Computational notebook: a nanobody against an MGMT family protein

The target was an MGMT family protein from a Bryobacteraceae bacterium, and the sequence used may be one domain of it. The family takes its name from a DNA repair enzyme that removes alkyl groups from guanine.

Target sequence: MKLEEFRAIVRCIERGQVMTYAQVAAAAGYPTGARQVVWSLKACPPDVPWHRVVGKGLEVRLSGLPGLEQITRLELEGWRVRGRKLVRLEEESQSQLKAPRTTRRKNAAKTW

The binder was a nanobody of 121 residues, numbered here sequentially along the chain rather than by an antibody scheme.

Starting binder sequence: QVQLQESGGGLVQPGGSLRLSCAASGRISGPYMDSWFRQAPGKEREFVAVANFGGGKAFYADSVQGRFTVSRDDAKNTVYLQMNSLKPEDTAVYYCAIIEITRYAQLTLYWGQGTQVTVSA

Modelled complex:
């Protein structure tokens, strides 16, 4: 199994997007390889946006300082983390019992 | 539920070109990623290409870099793999997959059935 293929998938995740470990594995053609995706991201080059890969249910699975770093990076990219779970600010506003400040998400243009 | 169907495979001489299509039968909401992989008889599945159509990034296996290109036609709900300068070692069944990349709590992966590409003199 080639761990660099998982890293290639992860490099394609844009700012403001996330994938789950299982989704990355499946996208690389190894649908049972979620554990191997975890391994591929532990010592990956610094240009691989490992912080954009989360657990099922959009949960931050990393603990300690790496978990804090992941949460921090995701929040800078337009996510809100409530407990350990990611929520988009726009979705929070739509279902909101409170009215937090809404930050417009910068839309990525589709390219061809 | 979306189903994918690959097409456009066939027999081609070395140096030739083919364009594979990956047509989706349903709607795909939001940004998504397309990946291609291939499997030759008796060999392991091999990664070919991945593209994120929300942000314009693409990555290719070293063996196809510079010869293969992924593209999309949103109106037709179809993704393409353009394969140029084909070599006998490109002979395989080619598969596509589509993953929605920003949906909550659901793994939304769609897989094709494969299309045969044969490159021989």
């Amino acid at each position: 199994m080639k761990l660099e293929e998982f890293r290639a998938i992860v490099r394609c995740i844009e700012r403001g997007q996330v994938m789950t470990y299982a989704q990355v594995a499946a996208a690389a053609g190894y649908p049972t390889g979620a554990r191997q995706v975890v391994w591929s991201l532990k010592a990956c080059p610094p240009d691989v946006p490992w912080h954009r890969v989360v657990g099922k249910g959009l949960e931050v699975r990393l603990s300690g300082l790496p978990g804090l770093e992941q949460i921090t990076r995701l929040e800078l990219e337009g996510w809100r983390v409530r407990g350990r779970k990611l929520v988009r600010l726009e979705e929070e506003s739509q279902s909101q019992l409170k009215a937090p400040r809404t930050t417009r998400r910068k839309n990525a243009a589709k390219t061809w | 539920q979306v189903q994918l169907q690959e097409s456009g495979g066939g027999l081609v001489q070395p140096g030739g070109s083919l364009r594979l299509s990956c047509a989706a039968s349903g709607r795909i909401s939001g940004p998504y990623m397309d990946s291609w992989f291939r499997q030759a008889p008796g060999k392991e599945r091999e990664f070919v290409a991945v593209a994120n159509f929300g942000g314009g990034k693409a990555f290719y296996a070293d063996s196809v870099q510079g010869r293969f290109t992924v593209s999309r036609d949103d109106a037709k709900n179809t993704v393409y793999l353009q394969m140029n300068s084909l070599k006998p070692e490109d002979t395989a069944v080619y598969y596509c997959a589509i993953i929605e990349i920003t949906r909550y709590a659901q793994l939304t992966l769609y897989w094709g059935q494969g299309t045969q590409v044969t490159v021989s003199a």

The site on the target combined helices and loops. One helix offered Glu5, Ala8, Ile9, Arg11 and Cys12, with Ile13, Glu14, Gln17 and Met19 in the loop after it. A second helical patch held Gln23 and Ala26 to Ala28, and Arg88, Leu89 and Glu90 lay nearby. It was thus a mostly greasy surface edged with charge. In the starting model, the binder's CDR2 covered the first helix, with Val50 and Phe59 on its nonpolar face and Lys57 paired with Glu14, while CDR3 reached the second patch through Ile99 and Leu107.

All structures and binding outcomes here were computed by models, and none was measured in an experiment. Each step tried a mutation on the best design so far, called the reference.

Step 1 was Q106E, in CDR3. The mutant was predicted to bind more strongly than the starting design, and it became the reference. Gln106 had made only slight contact with the target's Gln23, and Glu106 did the same, so the contacts do not explain the gain. The new negative charge may have suited a region containing target arginines, though no salt bridge appeared in this model.

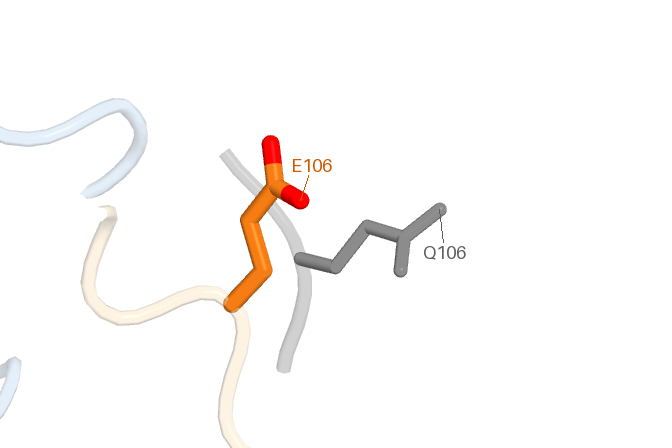
Close-up of Q106E, with the old side chain in gray and the new one in orange; no target residue, which would be blue, is close enough to be drawn. Here and below, any dashes link polar atoms that lie close in one sampled model; the text goes by what most predictions agree on, which may be fewer bonds.

Step 2 was T102A, also in CDR3. It came out behind the reference in the prediction, so the reference stayed. Thr102 had sat at the edge of the target's Arg88, while Ala102 made a similarly faint contact with Leu58. Losing the polar hydroxyl may have mattered, but such thin contacts are weak evidence.

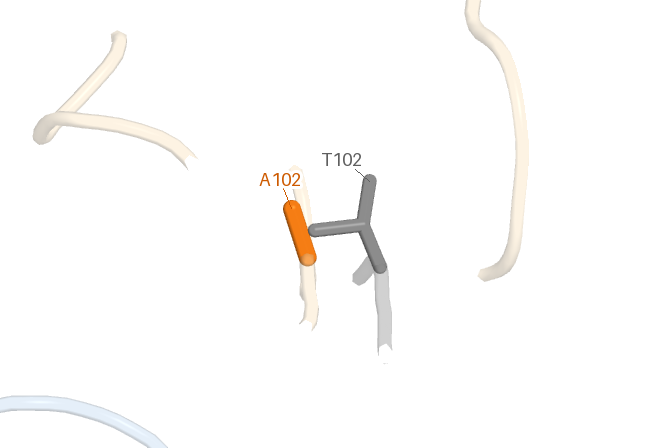
Close-up of T102A; no target residue is close enough to be drawn.

Step 3 was F59L, at the far end of CDR2. The model expected it to reduce affinity greatly, and it was not kept. Phe59 had lain against the target's Ala8, Arg11 and Cys12. With Leu59 the model found no placement it could trust, so there were no new contacts to compare. Leucine is still greasy but lacks the flat aromatic ring, which may be what this surface needed.

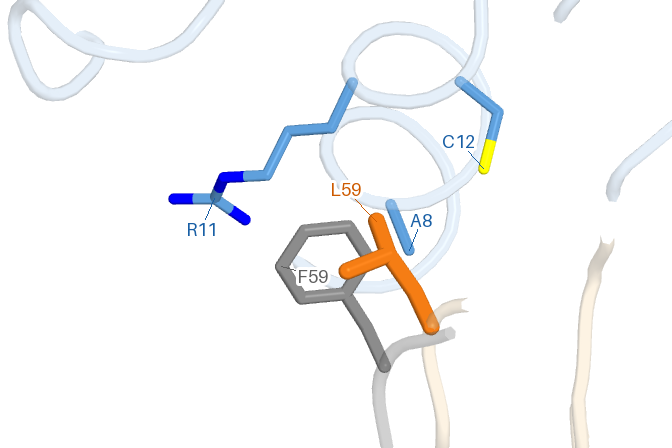
Close-up of F59L, with the target's Ala8, Arg11 and Cys12.

Step 4 was K57H, in CDR2. The mutant was far less likely to bind, by the model, and the reference was unchanged. Lys57 had touched the target's Cys12 and formed a salt bridge with Glu14, despite the like charge of the target's Arg52 nearby. No reliable pose came back for His57. Histidine is shorter and often uncharged, so it was probably a poorer partner for Glu14.

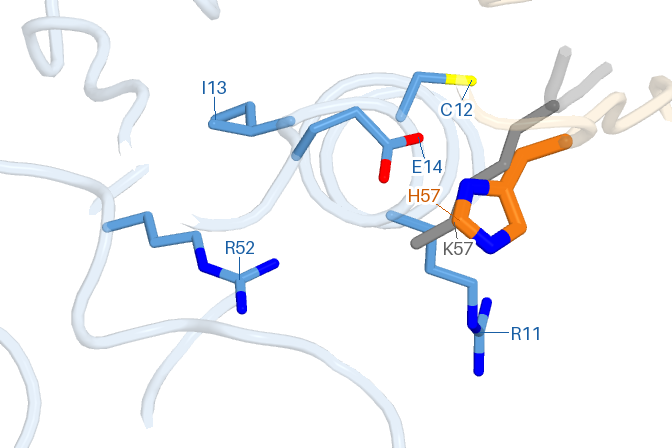
Close-up of K57H, with the target's Arg11, Cys12, Ile13, Glu14 and Arg52.

Step 5 was E106Y, at the position changed in step 1. It was predicted to weaken binding relative to the reference, so Glu106 remained. The slight contact with the target's Gln23 disappeared, Tyr106 found no lasting partner, and the whole pose moved. The mutation also removed the negative charge, which fits the idea that charge helped here without proving it.

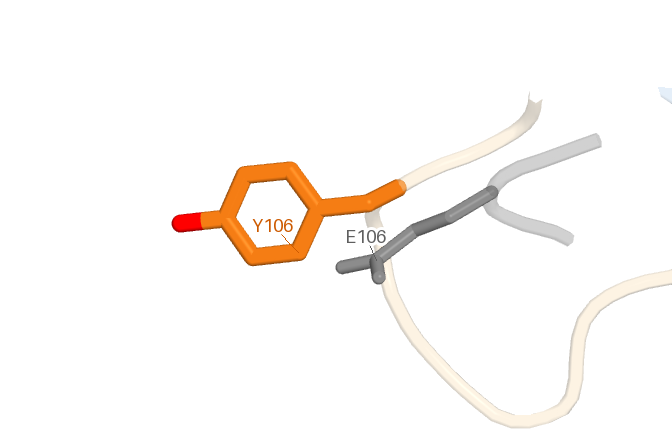
Close-up of E106Y; no target residue is close enough to be drawn.

Step 6 was Y32H, in CDR1. The prediction put it level with the reference, which was kept. Neither Tyr32 nor His32 held a steady contact with the target, which suits a flat result. Some contacts elsewhere dropped out, including that of Met33 with the target's Met19 and the hydrogen bond from Ser35 to the backbone of Ala27, without a visible cost.

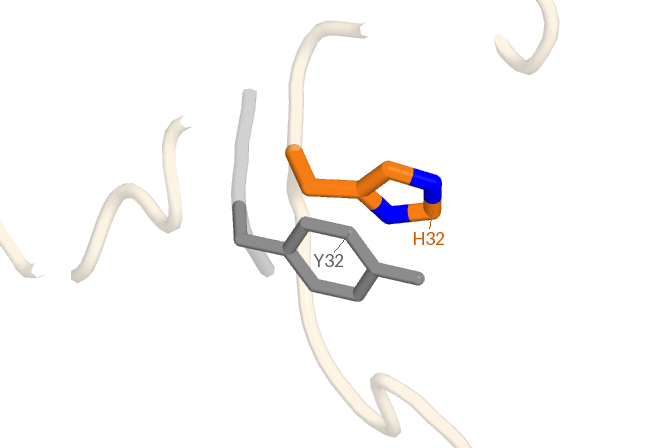
Close-up of Y32H; no target residue is close enough to be drawn.

Step 7 was K57Q, a second mutation of Lys57. It came out behind the reference in the prediction and was set aside. Gln57 kept only a light touch on the target's Arg11, losing Cys12 and the salt bridge with Glu14. The pose shifted, and binder residues Asn52 and Arg103 picked up new contacts with Glu14 and Glu90. These did not make up the difference, perhaps because neutral glutamine cannot replace the lysine's charge.

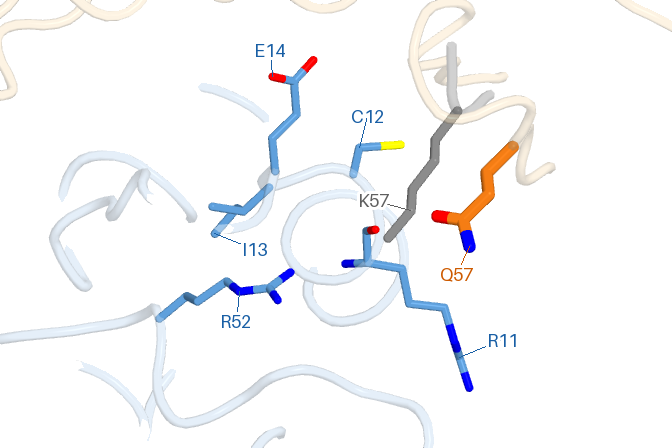
Close-up of K57Q, with the target's Arg11, Cys12, Ile13, Glu14 and Arg52.

Step 8 was L109F, near the end of CDR3. The model expected it to reduce affinity, and the reference stood. Leu109 had rested on the target's Ala26, and Phe109 covered both Ala26 and Ala27. More local contact therefore did not mean a better result. The larger ring may have been hard to fit, since the pose shifted and Ser35 lost its hydrogen bond to the backbone of Ala27.

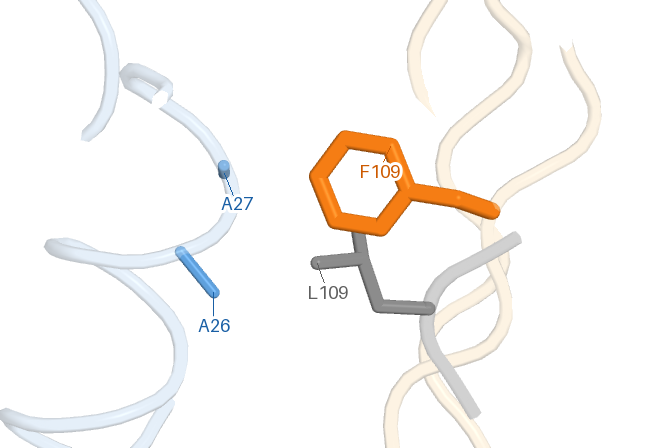
Close-up of L109F, with the target's Ala26 and Ala27.

Step 9 was S35T, in CDR1. There was no real change in predicted binding, and the reference was retained. Ser35 had made a hydrogen bond to the backbone of the target's Ala27, whereas Thr35 only grazed Ile9 and Ala27. The binder's Arg45 gained a hydrogen bond to the backbone of Gly29, which may have offset the loss.

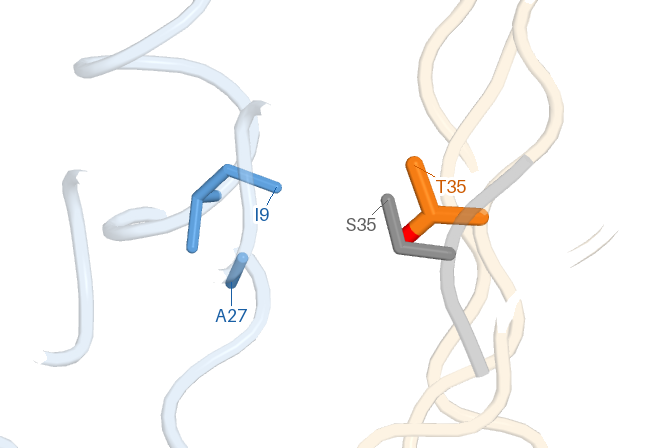
Close-up of S35T, with the target's Ile9 and Ala27.

Step 10 was T102I, returning to the position of step 2. The mutant was less likely to bind than the reference, by the model, and was not carried forward. The faint contact of Thr102 with the target's Arg88 was gone, and Ile102 held nothing steady. Like alanine, isoleucine lacks the hydroxyl, so a small polar side chain may be preferred here.

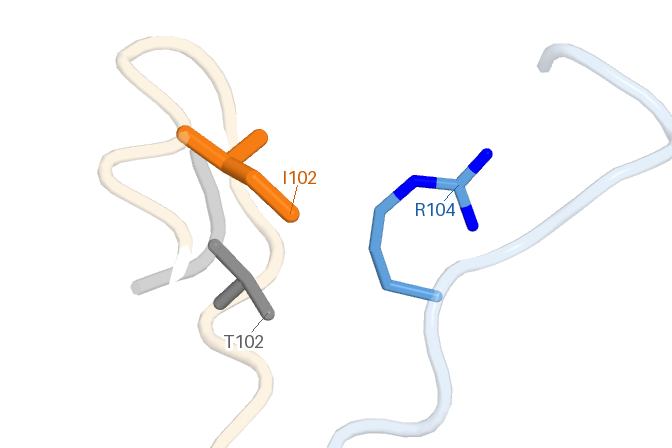
Close-up of T102I, with the target's Arg104.

Step 11 was K57R, which kept the positive charge at position 57. Even so, it was predicted to weaken binding, and Lys57 stayed in the reference. Arg57 preserved the salt bridge with the target's Glu14 and added a hydrogen bond to the backbone of Arg11, but it no longer lay against Cys12. The contacts do not clearly account for the loss; the bulkier arginine may simply have fitted less well.

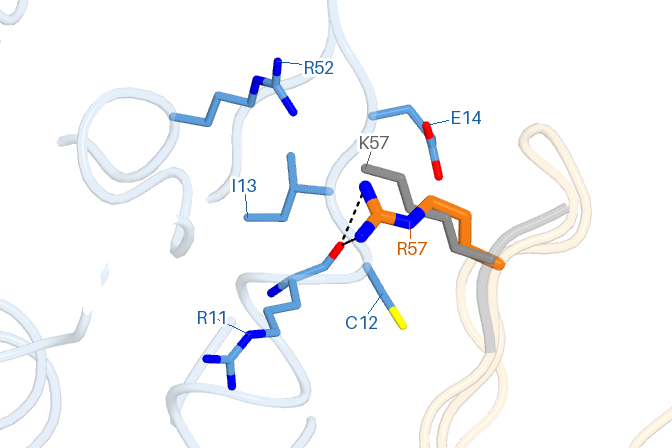
Close-up of K57R, with the target's Arg11, Cys12, Ile13, Glu14 and Arg52.

Step 12 was G55I, in the glycine run of CDR2. It was predicted to strengthen binding greatly and became the reference, now carrying Q106E + G55I. Gly55 had only brushed the target's Glu14, while Ile55 settled against both Cys12 and Glu14. The pose shifted and Asn52 gained a hydrogen bond to Glu14, though several CDR1 contacts were lost. The likeliest reason is the added greasy surface, where glycine had no side chain to offer.

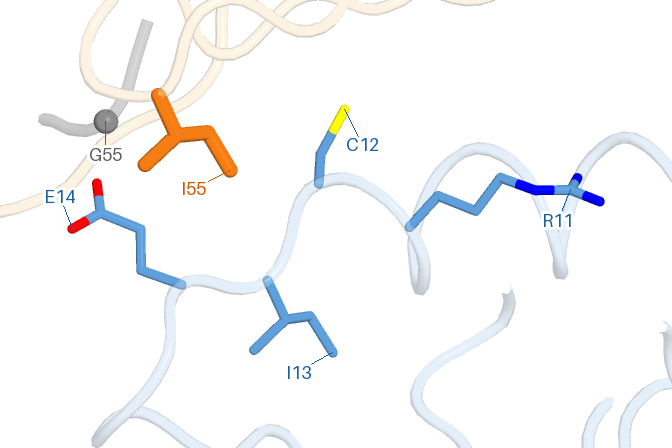
Close-up of G55I, with the target's Arg11, Cys12, Ile13 and Glu14.

Step 13 was F59L again, now on the new reference. It came out far behind in the prediction, as before, and was dropped. Phe59 still covered the target's Ala8, Arg11 and Cys12, and Leu59 again gave no dependable pose. The improved CDR2 had not removed the apparent need for an aromatic ring.

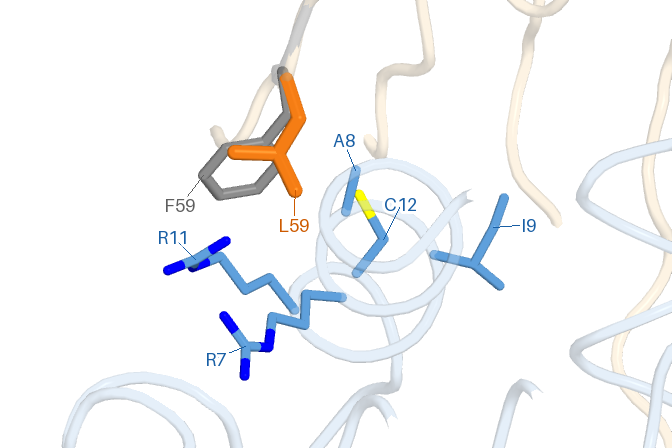
Close-up of F59L, with the variant laid onto the earlier design's pose and the target's Arg7, Ala8, Ile9, Arg11 and Cys12 drawn.

Step 14 was V50W, at the start of CDR2. The model expected a large loss of affinity, and the reference held. Val50 had nestled against the target's Ala8, Ile9 and Cys12. No credible pose was found for Trp50, whose much larger side chain was probably too big for the space valine filled.

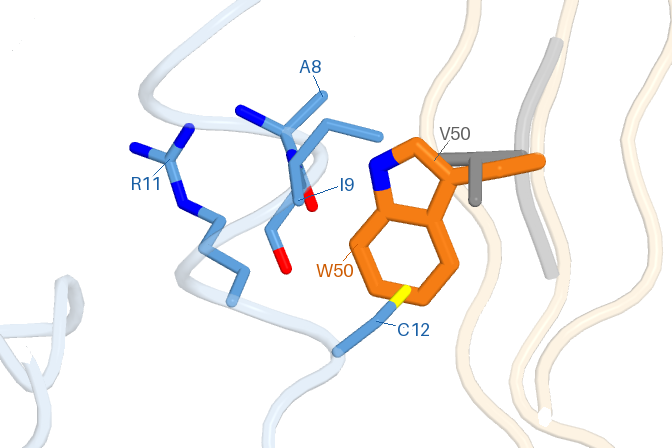
Close-up of V50W, with the variant laid onto the earlier design's pose and the target's Ala8, Ile9, Arg11 and Cys12 drawn.

Step 15 was I99R, early in CDR3. By the model it was much less likely to bind, so Ile99 was kept. Ile99 had sat on the target's Ala27, a small nonpolar residue. The model could not place Arg99 with confidence, plausibly because a charged side chain is costly to bury against a greasy surface.

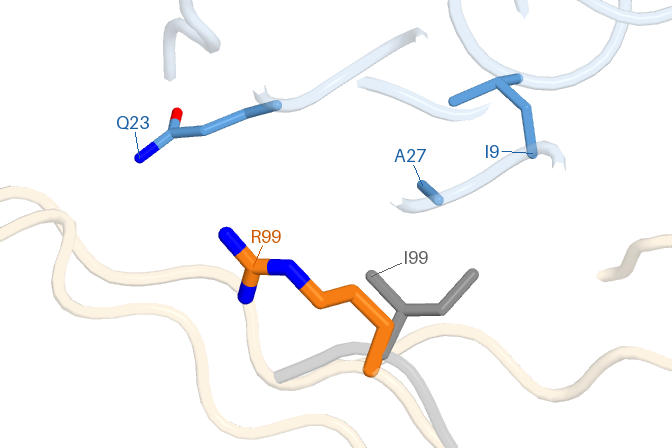
Close-up of I99R, with the variant laid onto the earlier design's pose and the target's Ile9, Gln23 and Ala27 drawn.

Step 16 was I55F, a second change at position 55. It was predicted to weaken binding severely, and Ile55 remained. Phe55 still met the target's Glu14 but lost Cys12. The pose moved, and binder residues Phe37, Ile101 and Leu109 lost contacts with Gly29, Met19 and Ala26. Greasiness alone was evidently not enough; the larger, flat ring may not have fitted where isoleucine did.

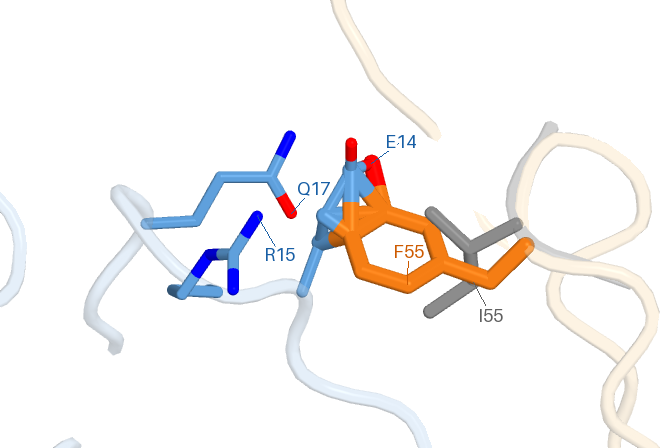
Close-up of I55F, with the old binder laid onto the new pose and the target's Glu14, Arg15 and Gln17 drawn.

Step 17 was Y104R, in CDR3. It came out behind the reference in the prediction and was not adopted. Tyr104 had made light contact with the target's Arg88 and Glu91, and Arg104 formed a salt bridge with Glu91. That gain did not carry the result. Placing a positive charge near Arg88 may have counted against it, and Leu109 also lost its contact with Ala26.

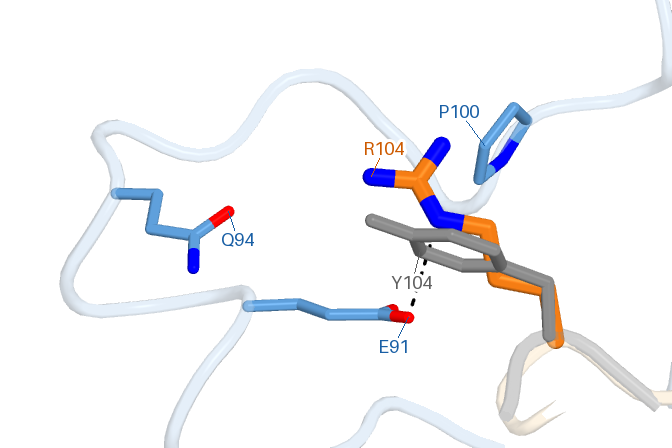
Close-up of Y104R, with the old binder laid onto the new pose and the target's Glu91, Gln94 and Pro100 drawn.

Step 18 was L107M, also in CDR3. The mutant was expected to enhance affinity and became the reference. Both Leu107 and Met107 lay against the target's Gln23, so the local contact hardly explains the gain. The pose shifted: the backbone of Ile101 gained a hydrogen bond to Gln17, while Leu109 lost Ala26. Methionine's more flexible side chain may have eased the fit.

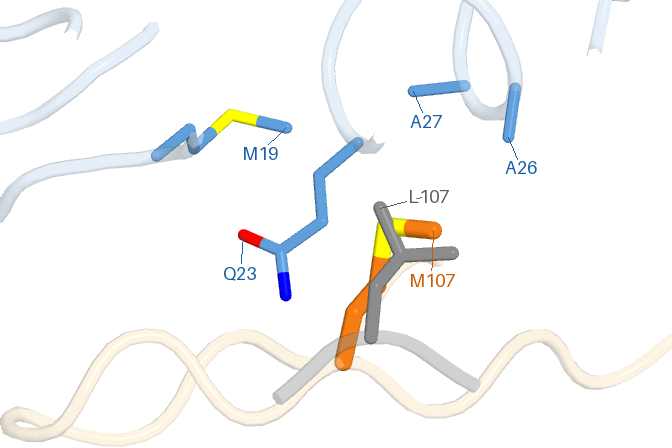
Close-up of L107M, with the target's Met19, Gln23, Ala26 and Ala27.

Step 19 was A51W, in CDR2. It was predicted to bind less well than the reference, which was left unchanged. Ala51 and Trp51 both made only marginal contact with the target's Cys12, so the large ring brought little there. Phe47 gained contact with Ala8, but Pro31 lost Glu14 and Ile101 lost its backbone hydrogen bond to Gln17. Tryptophan's bulk may have disturbed these neighbors.

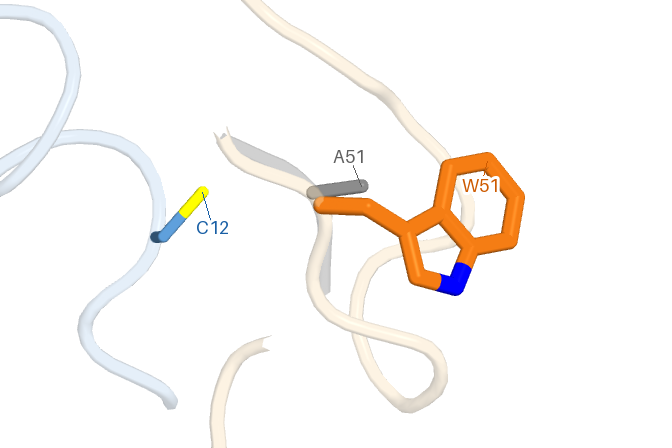
Close-up of A51W, with the target's Cys12.

The best design overall was therefore the reference from step 18, carrying Q106E + G55I + L107M. It was predicted to bind far better than the starting nanobody, with a confidently modelled interface. In that model Glu106 formed a salt bridge with the target's Arg88, a contact not seen when the mutation was first made.

Final binder sequence: QVQLQESGGGLVQPGGSLRLSCAASGRISGPYMDSWFRQAPGKEREFVAVANFGIGKAFYADSVQGRFTVSRDDAKNTVYLQMNSLKPEDTAVYYCAIIEITRYAEMTLYWGQGTQVTVSA

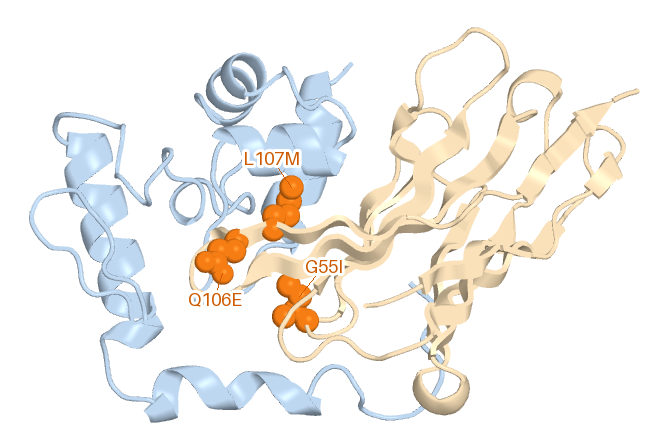
The whole final complex, with the target in pale blue, the binder in pale orange and the side chains that differ from the start as orange spheres.

Taken together, the predictions favor a binder that meets the helix around Ala8, Ile9 and Cys12 with closely fitted nonpolar side chains. Position 59 favored phenylalanine over leucine on two different references. Position 50 favored compact valine over tryptophan, and position 55 favored isoleucine over both glycine and phenylalanine. Against Ala27, position 99 favored isoleucine over arginine. Lysine at 57 outscored histidine, glutamine and arginine, so positive charge facing Glu14 seems useful but not sufficient; those tests came before G55I, and Lys57 has no notable contact in the final model. At 106, glutamate did better than glutamine or tyrosine, perhaps because of nearby Arg88. Threonine at 102, tyrosine at 104, methionine at 107 and leucine at 109 were also preferred, for less certain reasons, while positions 32 and 35 tolerated the one change tried at each. The things to avoid are oversized rings at 50, 51, 55 and 109, charge buried against the alanine patch, and the assumption that one added contact or salt bridge must improve predicted binding.